User: Which surface does this 94-residue minibinder cover? Its target is a Clostridium protein containing a type IV restriction endonuclease Mrr domain.

Target: MKIDSILRILDKNCKVKGVEYNILEKDYNSILVHLKGKYKENLFKYHRIDMVFKEDYEEFLNAMKNQGINKGIYITTGVFEAGLHKRENRTWFFKKIVLEDYRYFFKRQLGLKGRVSDLFKNKKINFYKYLPD

Starting binder: MSEAARNFQHFLFSLSINFVAQINGEDEAEEYVLEERDGLSKKTAKKIVKLVFDFRDSFSKAAENVKSPDDLEKLLEKRIKELGEEFEKILKEN

This is the structural model for those sequences.
């Protein structure tokens, strides 16, 4: 999805729920948003990239630290570098970070549950054959 | 653009439409279609949103009978092609 479309969706949802937000960073391929709910705060990142590397993830962690936020959501249109979610960050207790790659998005939007969801997780679906050159 | 690439772009757009519907409701999904594709009537946008919901529901139901990851991929490829064909038909009627 385009970054402007993500922002529009987020803005409308936040207005309905009474959630304030601040855009910390925005460019053509990414947006970083601080979501300020009544009782909980999240750092939200949407990143249009084929692979999220360790350096990108560390920048996200540093942004969480600088904002004092213990909950993060990092979504990519691609995949995360192997092992990113297994790396411990011992700077803060009780951090909760959700990493969502393109397969989790597809699974969710296709309504796949139970056994079928497990089959999809184990399947490397080759979508690259459909991309324009 | 190849037919396969066009079908896949329609598929990606369909997932985005469903996502908007889940987050902000069906009326917002219709508005999203109108915003992302110039020159569509409200009637055409409604048909596209209905097609997307029918595709999701039909795929999810058909997937219940799949027993292997390879068969799931084959089902998805077939349904993406069918979706793209219906998508193009709706666009031509706009």
């Amino acid at each position: 999805m385009k970054i402007d479309s993500i922002l529009r969706i987020l803005d409308k949802n936040c207005k309905v729920k009474g959630v304030e937000y601040n855009i910390l960073e925005k460019d053509y391929n990414s947006i970083l948003v601080h979501l300020k709910g009544k009782y909980k705060e999240n750092l939200f990142k949407y990143h249009r990239i084929d692979m999220v590397f360790k350096e990108d993830y560390e920048e996200f962690l540093n942004a969480m630290k600088n904002q004092g936020i213990n909950k993060g959501i990092y979504i990519t249109t691609g995949v995360f570098e192997a092992g990113l979610h297994k790396r411990e960050n011992r700077t803060w207790f009780f951090k909760k970070i959700v990493l969502e790659d393109y397969r989790y998005f597809f699974k969710r939007q296709l309504g796949l549950k139970g056994r079928v969801s497990d089959l999809f997780k184990n399947k490397k679906i080759n979508f690259y054959k459909y991309l324009p050159d | 653009m190849s037919e396969a690439a066009r079908n896949f772009q329609h598929f990606l757009f369909s997932l985005s439409i469903n996502f908007v519907a889940q987050i902000n409701g069906e009326d917002e999904a219709e508005e999203y279609v109108l915003e992302e594709r110039d020159g569509l009537s409200k009637k055409t946008a409604k048909k596209i949103v209905k097609l997307v919901f029918d595709f999701r529901d039909s795929f999810s139901k058909a997937a219940e009978n799949v027993k292997s990851p390879d068969d799931l991929e084959k089902l998805l490829e077939k349904r993406i092609k069918e979706l793209g064909e219906e998508f193009e038909k709706i666009l031509k009627e706009n």

Model: It covers a mostly helical, hydrophobic patch, including target Ile9, Phe106, Leu110 and Phe127, bordered by polar and basic residues. All structures and binding effects here are computed predictions, not measurements. Each trial is compared with the incumbent, the best design so far, and only winning mutations carry forward.

User: True or false: A4S with Q22F weakens predicted binding.

Model: True. Binder residue 4 now only grazes target Tyr130, and binder Phe22 cannot make glutamine's hydrogen bond to target Gln109. Either loss could matter.

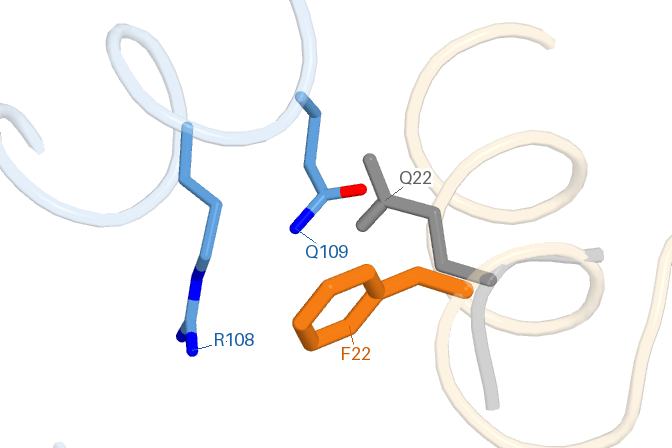
Binder mutation Q22F, old side chain gray and new orange, with target Arg108 and Gln109 in blue. In every panel, a dashed line is a polar contact in that particular model; the text counts only contacts that most of the models share.

User: Good or bad for binding: E36L with P69G?

Model: Good, by prediction, making a new incumbent. Binder residue 36 gives up its hydrogen bond to target Ser5, and binder Gly69 only brushes target Leu119 and Lys123, where proline rested. These losses don't explain the gain.

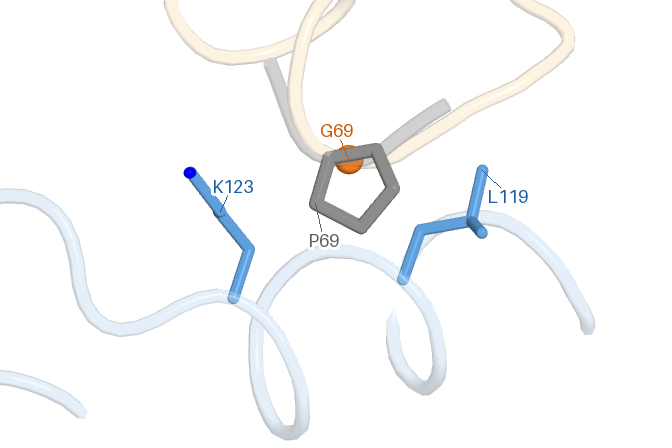
Binder mutation P69G with target Leu119 and Lys123.

User: What is expected from F11L with Y32N?

Model: Probably much weaker binding, with no reliable placement. The binder's Phe11 lay against target Phe106 and Leu110, and its Tyr32 against target Met1. Smaller replacements may cover these hydrophobic residues poorly.

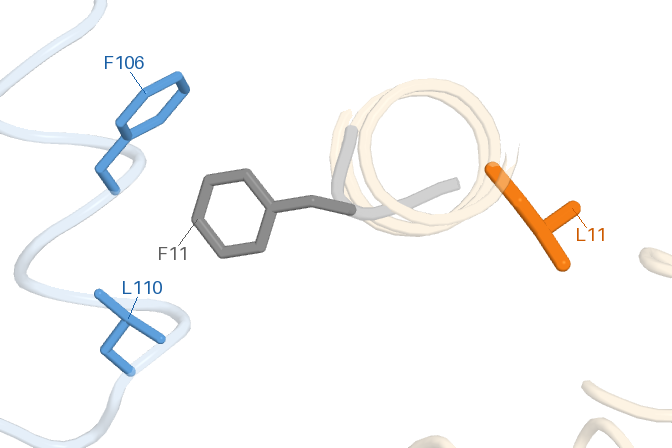
Binder mutation F11L, laid onto the earlier pose, with target Phe106 and Leu110.

User: Is binding gained or reduced with F11I, L12P and F55Q?

Model: Greatly reduced in the model. The binder shifts: its residues 11 and 12 leave target Phe106 for Tyr130, and its residue 55 loses target Leu110. Proline may distort the first helix, though its effect isn't isolated.

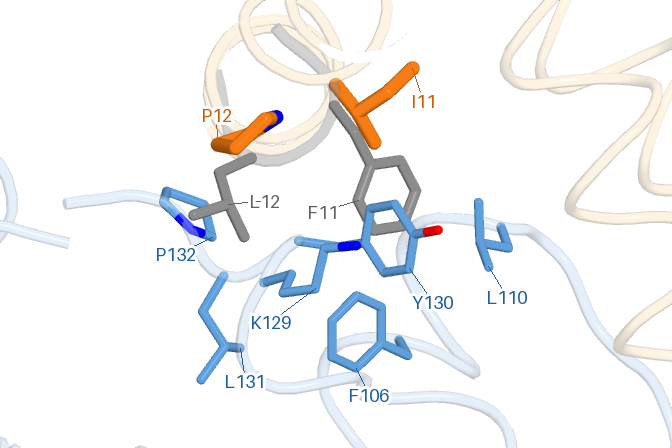
Binder mutations L12P and F11I with target Phe106, Leu110 and Tyr130.

User: True or false: N18D with E64Q lowers predicted affinity.

Model: True, sharply, and the pose becomes uncertain. Binder Asn18 hydrogen-bonded to target Gln109, and aspartate lacks its donor group. That seems the likelier cause, since binder Glu64 bonded to target Arg115 through backbone, which glutamine shares.

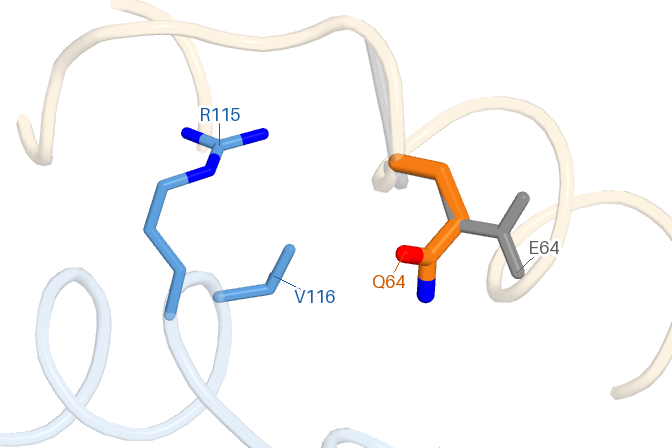
Binder mutation E64Q, laid onto the earlier pose, with target Arg115 and Val116.

User: Good or bad: F11I with E31D?

Model: Bad for predicted binding. Binder Ile11 keeps target Phe106 but loses Leu110, suggesting that spanning both takes a ring. Binder residue 31, previously without steady contact, merely skims target Arg8.

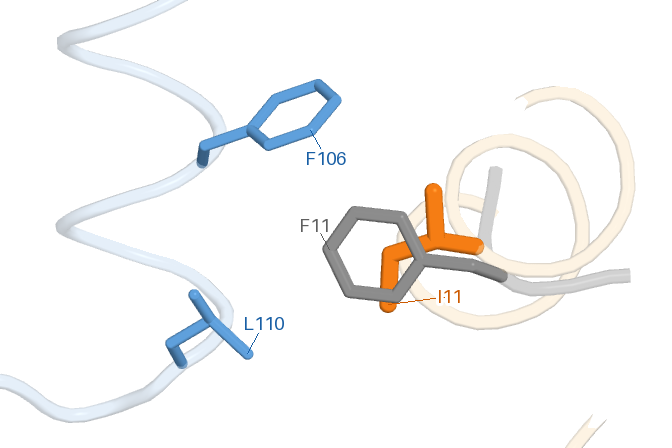
Binder mutation F11I with target Phe106 and Leu110.

User: What should E35V, G69E and D70E do?

Model: Probably diminish binding greatly; no dependable pose emerges. Valine cannot keep binder Glu35's salt bridge to target Arg8. The bulkier binder residues 69 and 70 may also upset the latter's bridge to target Lys123.

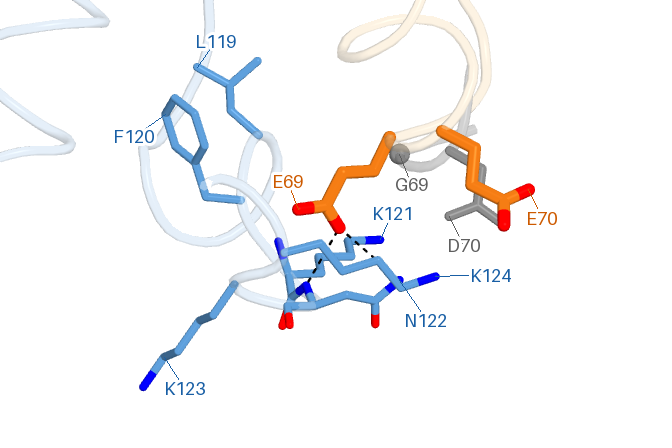
Binder mutations G69E and D70E with target Leu119 through Lys124.

User: Do N24D, Y32F and D70E raise or reduce binding?

Model: They reduce predicted binding severely, leaving the placement unclear. Binder Asn24 hydrogen-bonded to target Ile9's backbone, presumably as a donor, which aspartate cannot be. The other mutations could disturb contacts with target Met1 and Lys123.

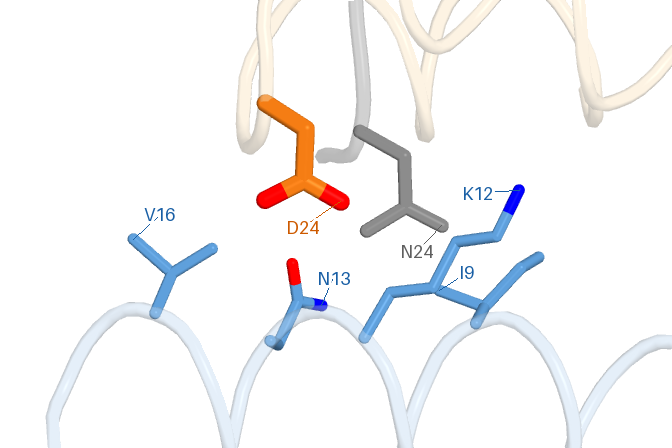
Binder mutation N24D with target Ile9, Lys12, Asn13 and Val16.

User: True or false: with F8I, I23Q and L72M, predicted binding falls below the incumbent's.

Model: False; it is predicted to improve, and all three stay. Binder Gln23 keeps isoleucine's contact with target Ile9 and adds a hydrogen bond to Asn13, plausibly suiting this polar border. Binder Ile8 retains target Phe127 and Tyr130 but loses Phe106, while binder Met72 retains target Leu119 but loses Val116 and Phe120. No single mutation can take the credit.

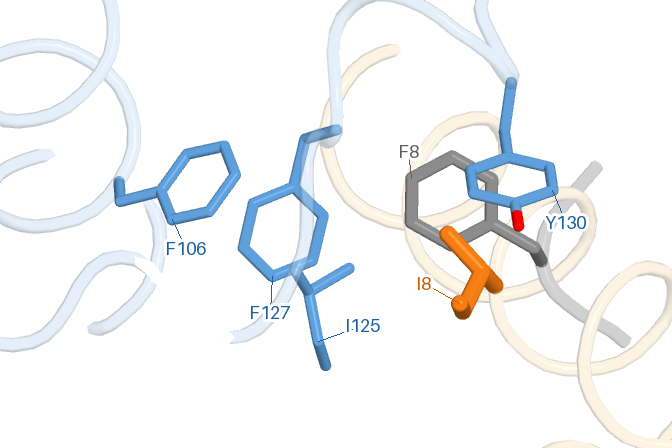
Binder mutation F8I with target Phe106, Ile125, Phe127 and Tyr130.

User: Are F19Q, N24D and E35V good or bad together?

Model: Very bad for modelled binding, with no trustworthy pose. Binder Phe19 nestled among target Met1, Ile9, Phe105 and Gln109, a site glutamine probably fills poorly. The other mutations threaten a hydrogen bond to target Asn13 and remove the charge pairing with Arg8.

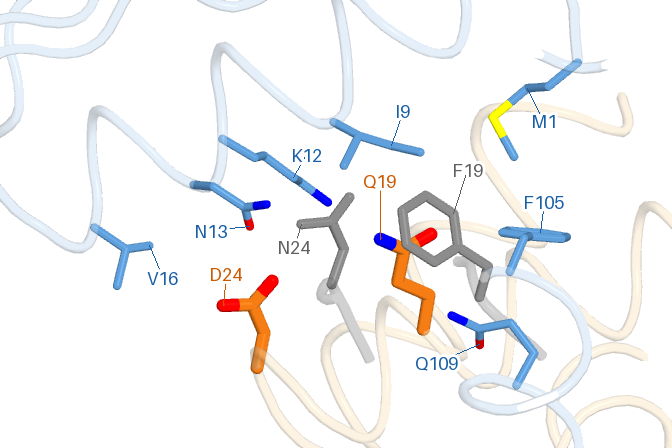
Binder mutations F19Q and N24D with target Met1, Ile9, Asn13, Phe105 and Gln109.

User: What is the expected outcome of S16F, N18S and E28D?

Model: Probably improved binding, so this becomes the incumbent. Where serine touched only target Met1, binder Phe16 also reaches target Phe105, Leu131 and Pro132. Binder Ser18 still hydrogen-bonds to target Gln109, though no longer to its backbone, and binder Asp28 preserves the salt bridge to target Lys12. Extra hydrophobic burial may explain the gain, but the mutations came together.

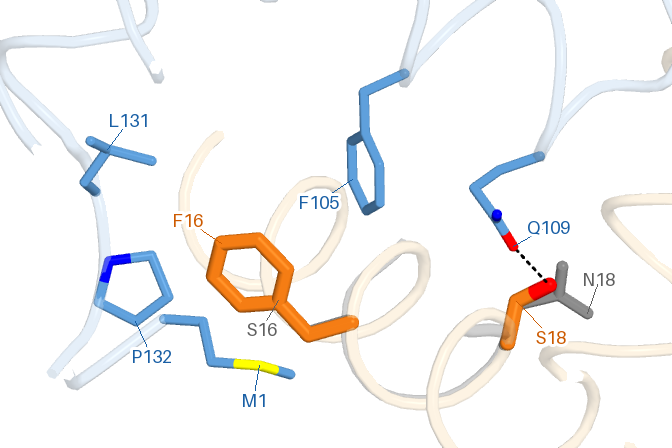
Binder mutations S16F and N18S with target Met1, Phe105, Gln109, Leu131 and Pro132.

User: Is binding gained or reduced with I8F, S18N and G69A?

Model: Reduced, by prediction. Binder residues 8 and 18 keep their partners, but binder Ala69 trades glycine's backbone hydrogen bond to target Asp118 for contact with Phe120. Binder Leu12 also loses target Leu131 and Pro132, so the larger side chains may alter the fit.

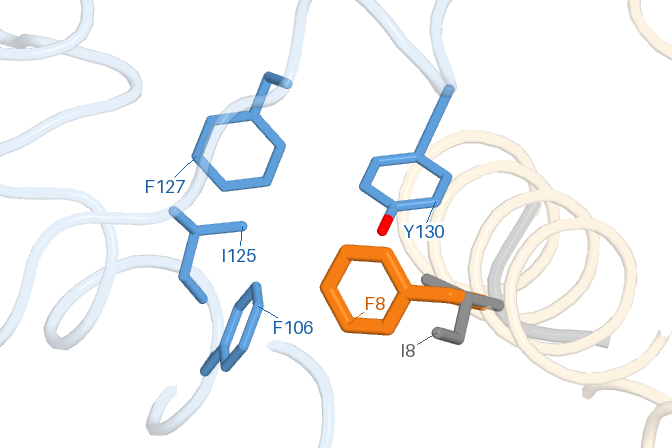
Binder mutation I8F with target Phe106, Ile125, Phe127 and Tyr130.

User: True or false: S18L with N24G weakens computed binding.

Model: True, by a lot. Binder residues 18 and 24 lose their hydrogen bonds to target Gln109 and Asn13, respectively. Glycine also gives up target Ile9 and scarcely reaches Lys12. Both sites seem to suit neutral polar side chains.

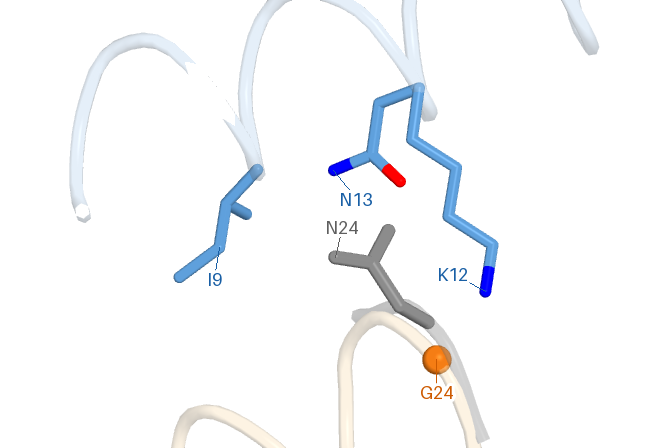
Binder mutation N24G with target Ile9, Lys12 and Asn13.

User: Good or bad for binding: Q9N with I80N?

Model: Very bad, by prediction, with no convincing complex. Binder Gln9 leaned on target Tyr130, perhaps beyond asparagine's reach. Binder Ile80 hardly met target Phe127, so its contacts explain little.

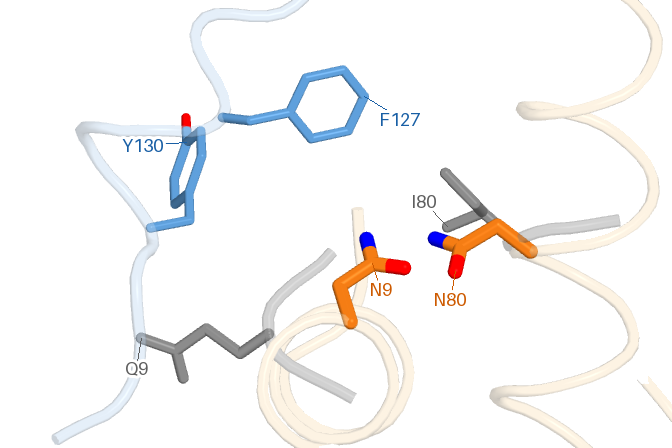
Binder mutations Q9N and I80N, laid onto the earlier pose, with target Phe127 and Tyr130.

User: What is expected of Q22F with Q23M?

Model: Probably far weaker binding, and the pose is unresolved. The binder's glutamines hydrogen-bonded to target Gln109 and Asn13, and hydrophobic replacements likely leave those amides unsatisfied.

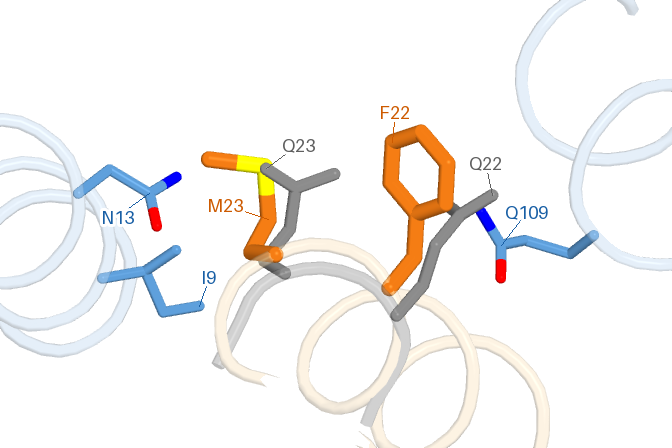
Binder mutations Q23M and Q22F, laid onto the earlier pose, with target Ile9, Asn13 and Gln109.

User: Is binding gained or reduced with F16I, Q23Y and I80E?

Model: Much reduced in the prediction. Binder Ile16 loses target Leu131, and binder Tyr23 touches target Asn13 without hydrogen bonding. Binder Glu80 gains a salt bridge to target Lys123, apparently too little compensation, as binder Ile8 also leaves target Ile125 and Phe127.

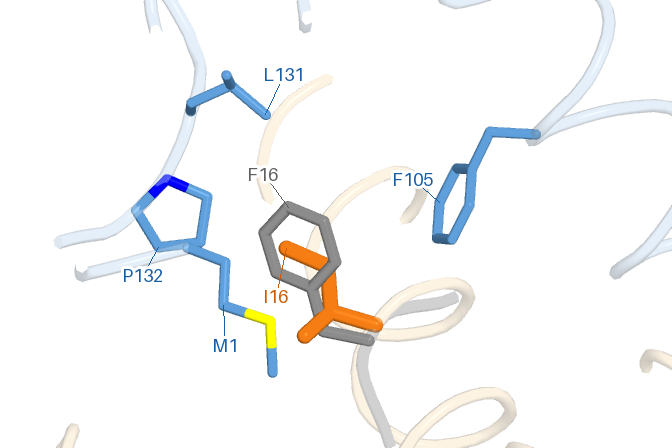
Binder mutation F16I with target Met1, Phe105, Leu131 and Pro132.

User: Which design is best overall?

Model: The one carrying F8I, S16F, N18S, I23Q, E28D, E36L, P69G and L72M. It is predicted to bind far better than the start, with a confidently modelled interface.

Final binder: MSEAARNIQHFLFSLFISFVAQQNGEDDAEEYVLELRDGLSKKTAKKIVKLVFDFRDSFSKAAENVKSGDDMEKLLEKRIKELGEEFEKILKEN

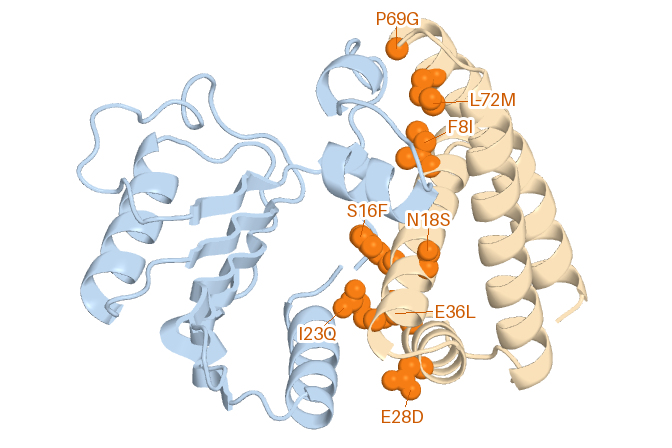
The final complex, target pale blue and binder pale orange, with side chains that differ from the start as orange spheres.

User: What does this target want from a binder?

Model: The predictions favor a hydrophobic face on the binder's first helix: aromatic Phe11, Phe16 and Phe19 with aliphatic Ile8, Leu12 and Leu15, backed by Phe55 and Phe59 over target Leu110. Around it, they favor neutral hydrogen bonders, with binder Ser18 and Gln22 facing target Gln109, and binder Gln23 and Asn24 facing target Asn13. Acids at binder positions 28 and 35 pair with target Lys12 and Arg8, while binder Gly69 offers close backbone contact.

They disfavor losing the rings at binder positions 11, 16 and 19, proline within the first helix, acidic or hydrophobic replacements for the neutral hydrogen bonders, and polar residues at binder position 80. Every trial combines mutations, so each single-position preference remains an inference.